Q: The target is a bacterial Ig-like domain-containing protein from Pseudomonas.

Target sequence: MVTSQGDDNMATSTQELKAPKIDEPSEGARVENQVRFKGAGVPGATVQITKVEDQHLVLTTLVLADGTWAGTANENLEGLITVSAFQTLNQNTSPASPHRKFTVK

Starting nanobody sequence: EVQLQESGGGLVQAGGSLRLSCAASGSISSNVIYGWYRQAPGKQREVVAVIDIFGQTNYVDSVKGRFTISRDNAKNTVYLQMNSLKPEDTAVYYCNVLEVGLRKFSEWGKGTLVTVSS

Predicted structure:
């Protein structure tokens, strides 16, 4: 059981960098281009969203001081899309997030 | 293997400008993100700007509007144009490369010192 109080010093001492969270698009969503992504991560980290199939980059963005990130896919996407995200801080690379699936019309 | 060489740092008065360069040598894939990072005395290294394979740029709020990251893929070089410099921009500046498909960074170089006097 992981305690959440007092052990989350986000600015200075993360022993293990956690995967970022993808909040939008939600699982199973139907969206239009250009696809906008939003989520949460460690302030100061960069977030990379990649297609699971081929690891092709979809989006790079920065996690703001409030722990949120957002951005728009750099290319049009089509059909059923599966992505994951990872974040990086000072050469530390997080695990990939759970897969997020959505459909682009 | 990628090697990075930062240059262009120096001492400058507040309000001044500097242009940093970072030349990458070795084999560099097309699926890479360049970044500029800085470490002020007594502080953790922080990201300043990143530029991805599409040329899309992202900046921390403290430098937005003042700094511009760019890349020249023919020369394997990333730049940071720093305008309207403030004493709070004083830091050692580093570039780095993330190989996206491998989720792997290059090693840090020595960096280039930028000192902004008031």
């Amino acid at each position: 059981m992981v305690t959440s109080q007092g052990d989350d010093n986000m600015a200075t001492s993360t022993q293990e960098l956690k995967a970022p969270k993808i909040d939008e698009p939600s699982e199973g969503a139907r969206v239009e281009n250009q696809v906008r992504f939003k989520g949460a991560g460690v302030p100061g980290a960069t977030v990379q969203i990649t297609k699971v199939e081929d690891q092709h980059l979809v989006l790079t963005t920065l996690v703001l001081a409030d722990g949120t990130w957002a951005g728009t896919a750099n290319e049009n996407l089509e059909g059923l899309i599966t992505v994951s995200a990872f974040q990086t801080l000072n050469q530390n690379t997080s695990p990939a997030s759970p897969h997020r699936k959505f459909t682009v019309k | 293997e990628v090697q990075l060489q930062e240059s262009g740092g120096g001492l400058v008065q507040a309000g001044g400008s500097l242009r940093l360069s970072c030349a990458a040598s070795g084999s560099i894939s097309s699926n890479v993100i360049y970044g500029w990072y800085r470490q002020a005395p007594g502080k953790q290294r922080e990201v300043v700007a990143v530029i991805d394979i599409f040329g899309q740029t992202n900046y921390v709020d403290s430098v937005k509007g003042r700094f511009t990251i760019s890349r020249d893929n023919a020369k394997n070089t990333v730049y940071l144009q720093m305008n309207s410099l403030k004493p709070e921009d004083t830091a050692v500046y580093y570039c780095n490369v993330l190989e996206v498909g491998l989720r792997k960074f290059s090693e840090w170089g020595k960096g280039t010192l930028v000192t902004v006097s008031s």

All structures and binding changes here are computational predictions, not experimental observations.

The binder's Leu98, in CDR3, rests against target Gln48 and Phe86. Is Leu98→Asn harmful or helpful to the complex?

A: Very harmful, the prediction says, so leucine stays. The variant cannot be placed reliably on the target. A polar amide is probably a poor replacement for a hydrophobic side chain against the Phe86 ring.

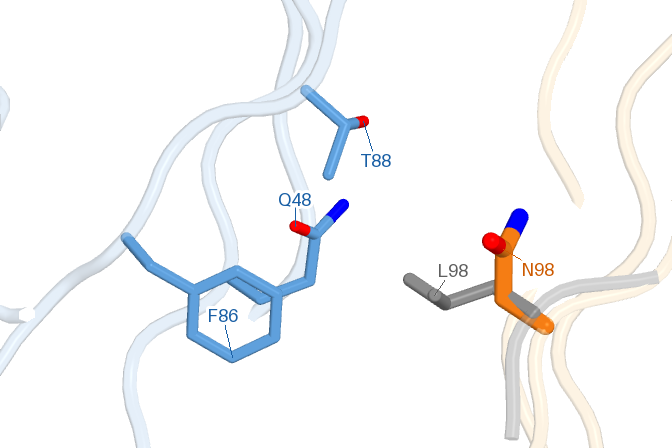
Leu98→Asn, with the old side chain in gray, the new one in orange, and target Gln48, Phe86 and Thr88 in blue. Each close-up shows one of several predicted models, with close polar atoms joined by dashes; the discussion ignores those that don't recur across predictions.

Q: Asp52, in CDR2, touches target Leu57 and Thr60 and hydrogen-bonds to target Asn74. Would the Asp52→Gly variant bind less well than the working design?

A: Yes, far less well in the model, and it is dropped. No dependable binding arrangement emerges. Glycine has no side chain for that hydrogen bond and may also loosen the loop.

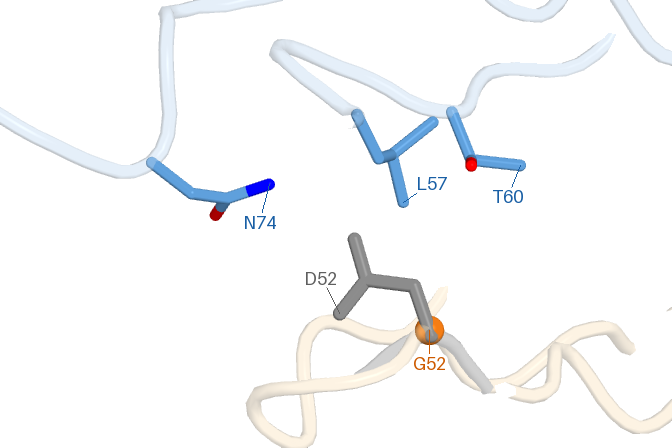
Asp52→Gly, with target Leu57, Thr60 and Asn74.

Q: Phe105, in CDR3, lies against target Thr88 and Gln91. Does Phe105→Ile cost us anything in binding?

A: No, it gains predicted binding and enters the working design. Isoleucine meets the same residues, so the gain may come from shape: a compact, beta-branched side chain could suit this polar patch better than a broad ring.

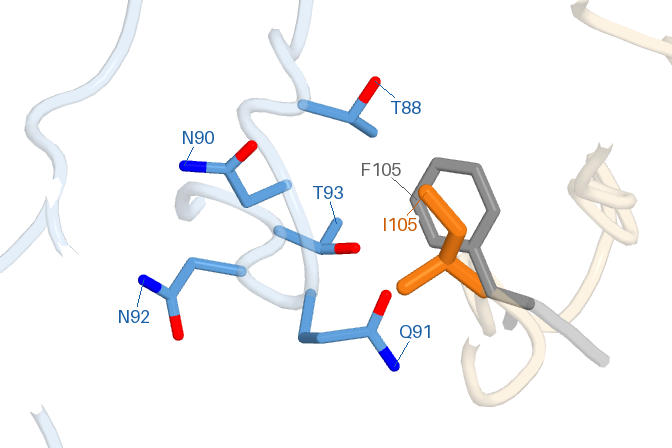
Phe105→Ile, with target Thr88 and Asn90 through Thr93.

Q: Ile53, in CDR2, contacts target Leu57. Does Ile53→Asn improve complementarity at the interface?

A: Yes, modelled binding improves, and Asn53 is carried forward. It only grazes Leu57, so the contacts do not explain the gain. A polar residue may simply be more comfortable at this point in the loop.

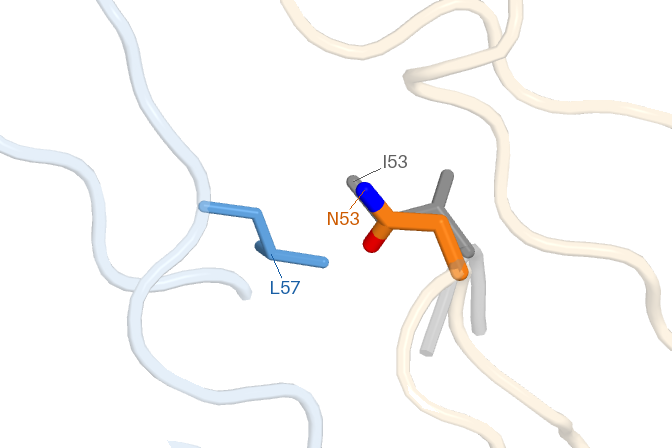
Ile53→Asn beside target Leu57.

Q: Asn58, in CDR2, hydrogen-bonds to the backbone of target Thr60 and touches target Thr61 and Leu62. Does Asn58→Glu help or harm the complex?

A: It is predicted to harm it, so Asn58 stays. Glutamate finds no lasting contact. Hydrogen bonds also vanish elsewhere, from binder Gln56 to target Thr72 and from binder Ser106 and Trp108 to target Gln91. Being longer, charged and unable to donate a hydrogen bond, glutamate probably fits poorly along this strand.

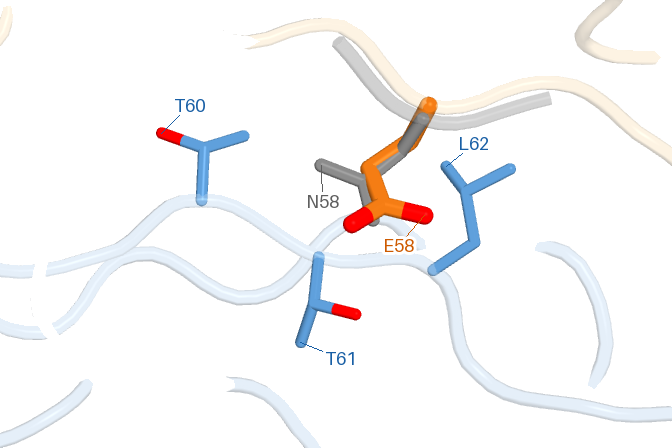
Asn58→Glu, with target Thr60, Thr61 and Leu62.

Q: Phe54, in CDR2, sits against target His56, Asn74 and Glu75. Would Phe54→Tyr bind less well than the working design?

A: No, it is expected to bind about as well, and Phe54 is retained. Tyrosine still touches Asn74 and Glu75 and adds a hydrogen bond to the latter, but leaves His56. The gain and loss may cancel.

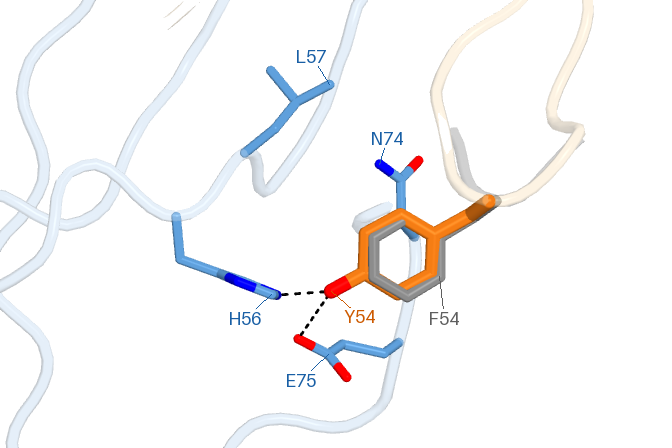
Phe54→Tyr, with target His56, Leu57, Asn74 and Glu75.

Q: Binder Asp52 now touches target Leu57 and still hydrogen-bonds to target Asn74. Is there a binding cost to Asp52→Leu?

A: Yes, a large predicted loss, so aspartate stays. The binder shifts, bringing Leu52 against target Thr61. Binder Phe54 loses target His56 and Glu75, and binder Asn58 loses target Leu62. With both glycine and leucine faring badly, the polar link to Asn74 is likely what matters.

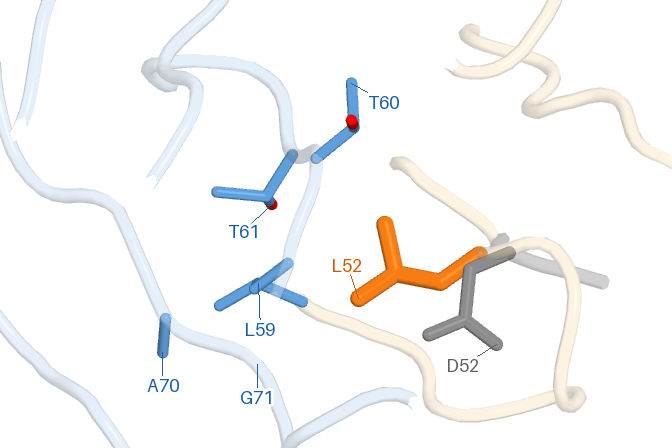
Asp52→Leu, with target Leu59, Thr60, Thr61, Ala70 and Gly71.

Q: Binder Ile105 contacts target Thr88 and Gln91. Does the reversal Ile105→Phe improve the fit?

A: No, computed binding worsens sharply, and Ile105 stays. The binder docks differently, with Phe105 on target Leu62. This agrees in direction with round three but is larger. Asn53 is the only other difference, suggesting that a substitution's effect depends on its background.

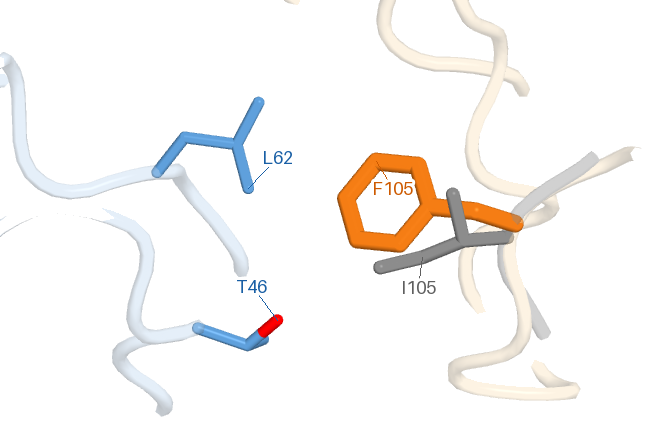
Ile105→Phe, with target Thr46 and Leu62.

Q: Arg103, in CDR3, leans on target Phe86 and Thr93. Is Arg103→Leu harmful or helpful?

A: Strongly harmful in the model, and it is not kept. The binder takes another orientation, with Leu103 against target Gln48. Arginine's long chain and charged tip may span the aromatic ring and the polar loop in a way leucine cannot.

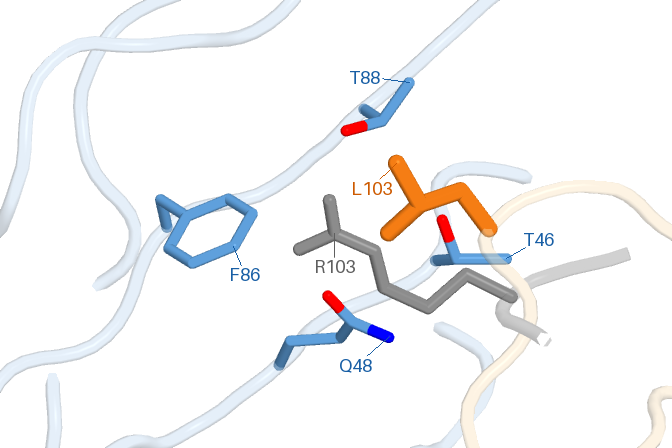
Arg103→Leu, with target Thr46, Gln48, Phe86 and Thr88.

Q: Binder Asn58 has its hydrogen bond to the target's Thr60 backbone and its contacts with Thr61 and Leu62. Would Asn58→Thr bind less well?

A: Yes, less well by prediction, so Asn58 remains. Threonine preserves those interactions, but binder Val50 loses target Leu62 and binder Arg103 loses target Thr93. Branching near the backbone may alter how the binder sits. The hydrogen bond alone is apparently not enough.

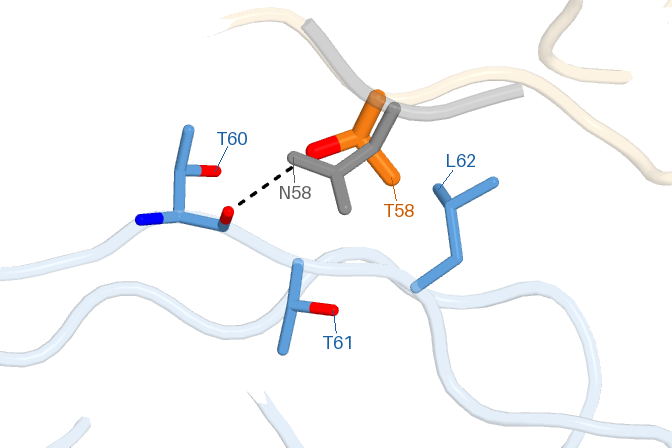
Asn58→Thr beside target Thr60, Thr61 and Leu62.

Q: Ile33, in CDR1, touches target Gln48, Leu57 and Thr60. Does Ile33→Val cost us any binding?

A: No, predicted binding rises, and Val33 joins the working design. Valine keeps only Thr60, and binder Trp108 loses target Asn90, but binder Asn31 gains a hydrogen bond to the backbone of target Leu57. Trimming the side chain may let CDR1 settle closer.

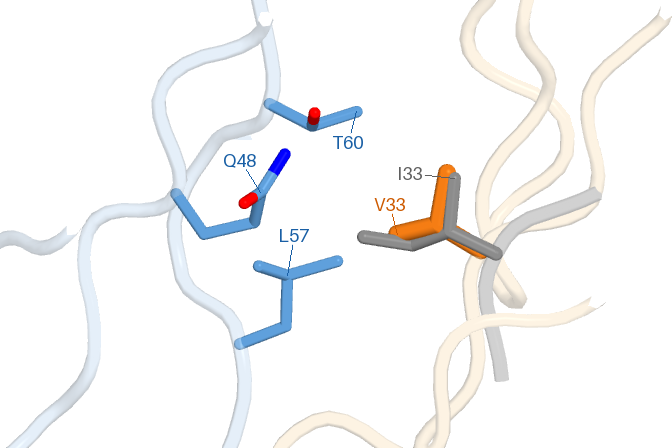
Ile33→Val, with target Gln48, Leu57 and Thr60.

Q: Gly101, in CDR3, just brushes target Gln55. Does Gly101→Ser improve complementarity?

A: No, modelled binding is essentially unchanged, and glycine stays. Serine's contact with Gln55 is equally faint, so its hydroxyl probably adds little. Binder Trp108 regains target Asn90 without evident benefit.

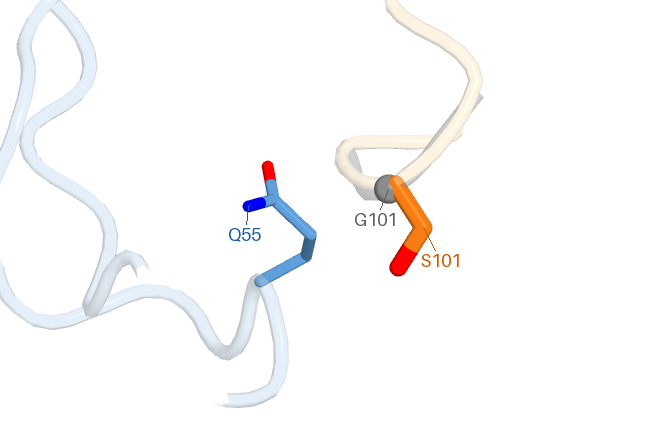
Gly101→Ser near target Gln55.

Q: The binder's Gln56, in CDR2, hydrogen-bonds to the backbone of target Thr72 and touches target Asn74. Is Gln56→Tyr helpful or harmful?

A: Harmful by a wide computed margin, so Gln56 stays. The binder sits differently, with tyrosine against target Arg36 and Thr72 and without that hydrogen bond. A bulky ring probably cannot reproduce the flexible amide's approach to the backbone.

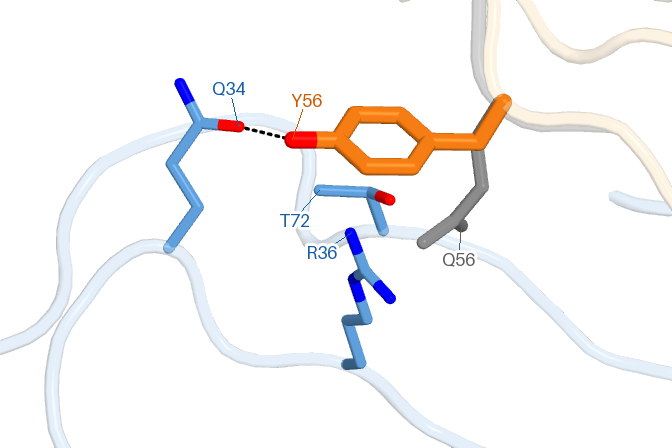
Gln56→Tyr, with target Gln34, Arg36 and Thr72.

Q: Ser29, in CDR1, has no consistent contact with the target. Would Ser29→Gly bind less well than the working design?

A: No, about as well in the model, and serine is retained. Glycine does not engage the target either, which likely explains the indifference.

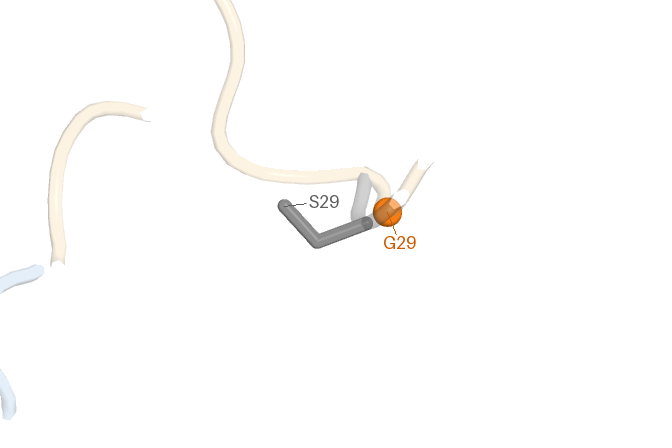
Ser29→Gly, with no target residue close enough to draw.

Q: Glu99, in CDR3, also lacks a regular partner on the target. Does Glu99→Asp cost anything?

A: No cost; predicted binding holds, though the substitution is not adopted. Aspartate keeps the charge and likewise finds no partner. Binder Ile105 picks up target Thr93, apparently to little effect.

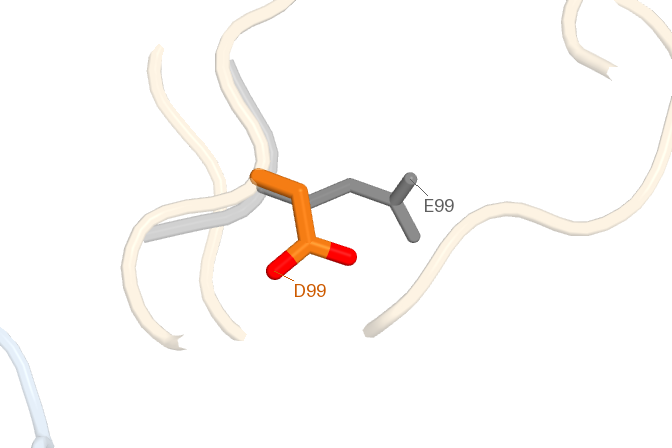
Glu99→Asp, with no target residue near enough to show.

Q: Val100, in CDR3, nestles against target Leu57 and Phe86. Does Val100→Leu improve the fit?

A: No, predicted binding is far worse, so valine stays. Leucine keeps Leu57 but loses Phe86. Binder Asn31 also loses its hydrogen bonds to the target backbone at Gln55 and Leu57, and binder Val33 loses target Thr60. The longer side chain may wedge CDR1 away.

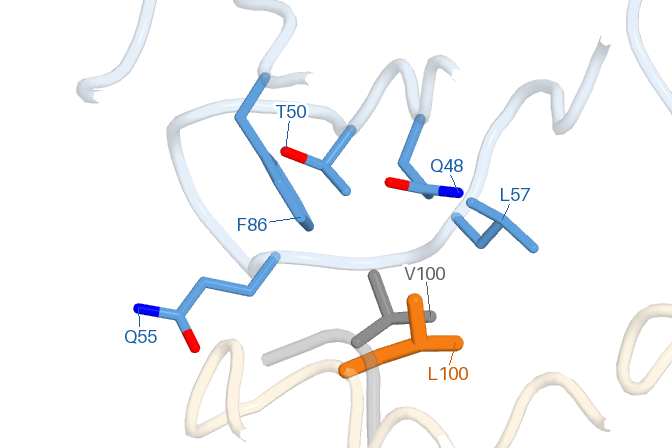
Val100→Leu, with target Gln48, Thr50, Gln55, Leu57 and Phe86.

Q: Binder Ile105 rests on target Thr88 and Gln91. Is Ile105→Thr harmful or helpful?

A: Neither; the prediction is roughly neutral, and Ile105 stays. Threonine touches only Gln91. Binder Trp108 gains target Asn90, while binder Val50 and Arg103 lose target Leu62 and Thr93, respectively. Since threonine is tolerated and phenylalanine is disfavored, compact shape seems to matter more here than hydrophobicity.

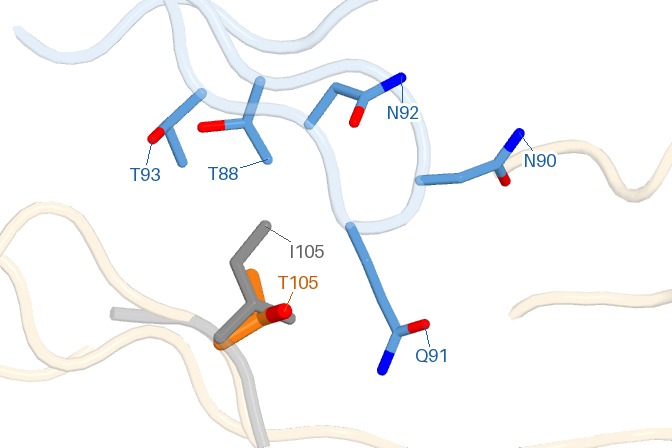
Ile105→Thr, with target Thr88 and Asn90 through Thr93.

Q: Asn96, in CDR3, makes only glancing contact with target Gln91. Would Asn96→Ser bind less well?

A: No, it is expected to bind about as well, and Asn96 is kept. Serine has no stable target contact. Binder Trp108 gains target Asn90 and binder Ile105 loses target Thr88, which looks like a minor rearrangement.

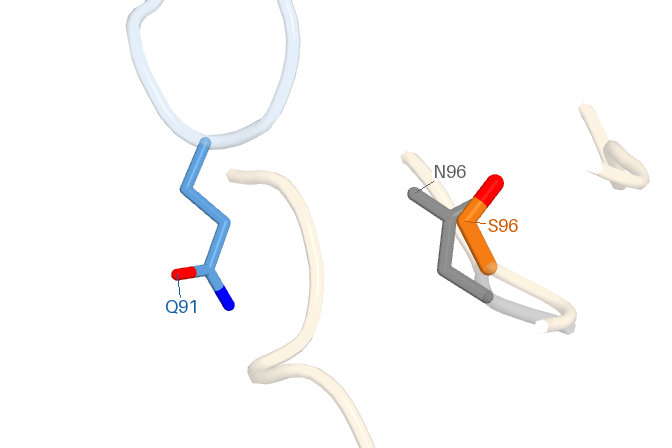
Asn96→Ser near target Gln91.

Q: Which design comes out best overall?

A: The one carrying Ile33→Val/Ile53→Asn/Phe105→Ile. It is predicted to bind far better than the starting nanobody, and its interface is modelled with confidence.

Final sequence: EVQLQESGGGLVQAGGSLRLSCAASGSISSNVVYGWYRQAPGKQREVVAVIDNFGQTNYVDSVKGRFTISRDNAKNTVYLQMNSLKPEDTAVYYCNVLEVGLRKISEWGKGTLVTVSS

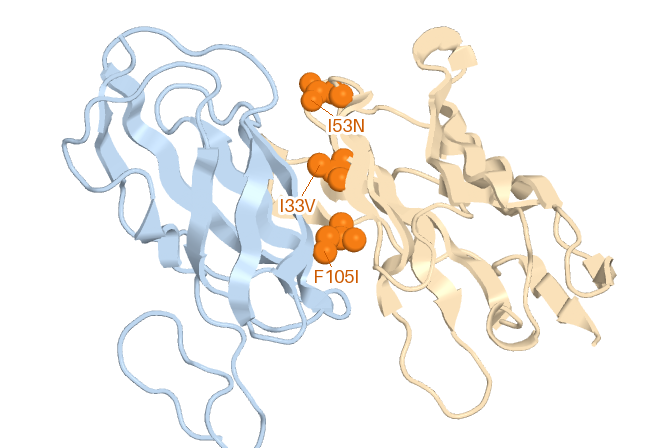
The whole final complex, with the target in pale blue, the binder in pale orange, and binder Val33, Asn53 and Ile105 as orange spheres.

Q: What does this target want from a binder?

A: The predictions favor closely sized hydrophobic side chains together with well-placed polar groups. In CDR3, Leu98, Val100 and Arg103 gather around target Phe86, with Val100 also reaching target Leu57. That means a hydrophobic residue at 98, a small branched one at 100 and arginine's reach at 103. Position 105 does best with compact isoleucine or threonine beside target Gln91, which also meets binder Trp108 and the backbone of binder Ser106.

In CDR2, the model favors Asp52 bonding to target Asn74, and the amides Gln56 and Asn58 bonding to the target backbone at Thr72 and Thr60. Asparagine is preferred to isoleucine at 53, and phenylalanine or tyrosine serves at 54. Binder Val47 and Val50 cover target Leu62, though neither is varied here. In CDR1, the smaller Val33 is favored, probably because it lets binder Asn31 reach the backbone of target Leu57.

The predictions argue against added bulk at binder positions 56, 100 and 105, asparagine at 98, glycine or leucine at 52, leucine at 103, and glutamate or threonine at 58. Modest substitutions at 29, 96, 99 and 101, where there is little or no target contact, leave expected binding about where it is.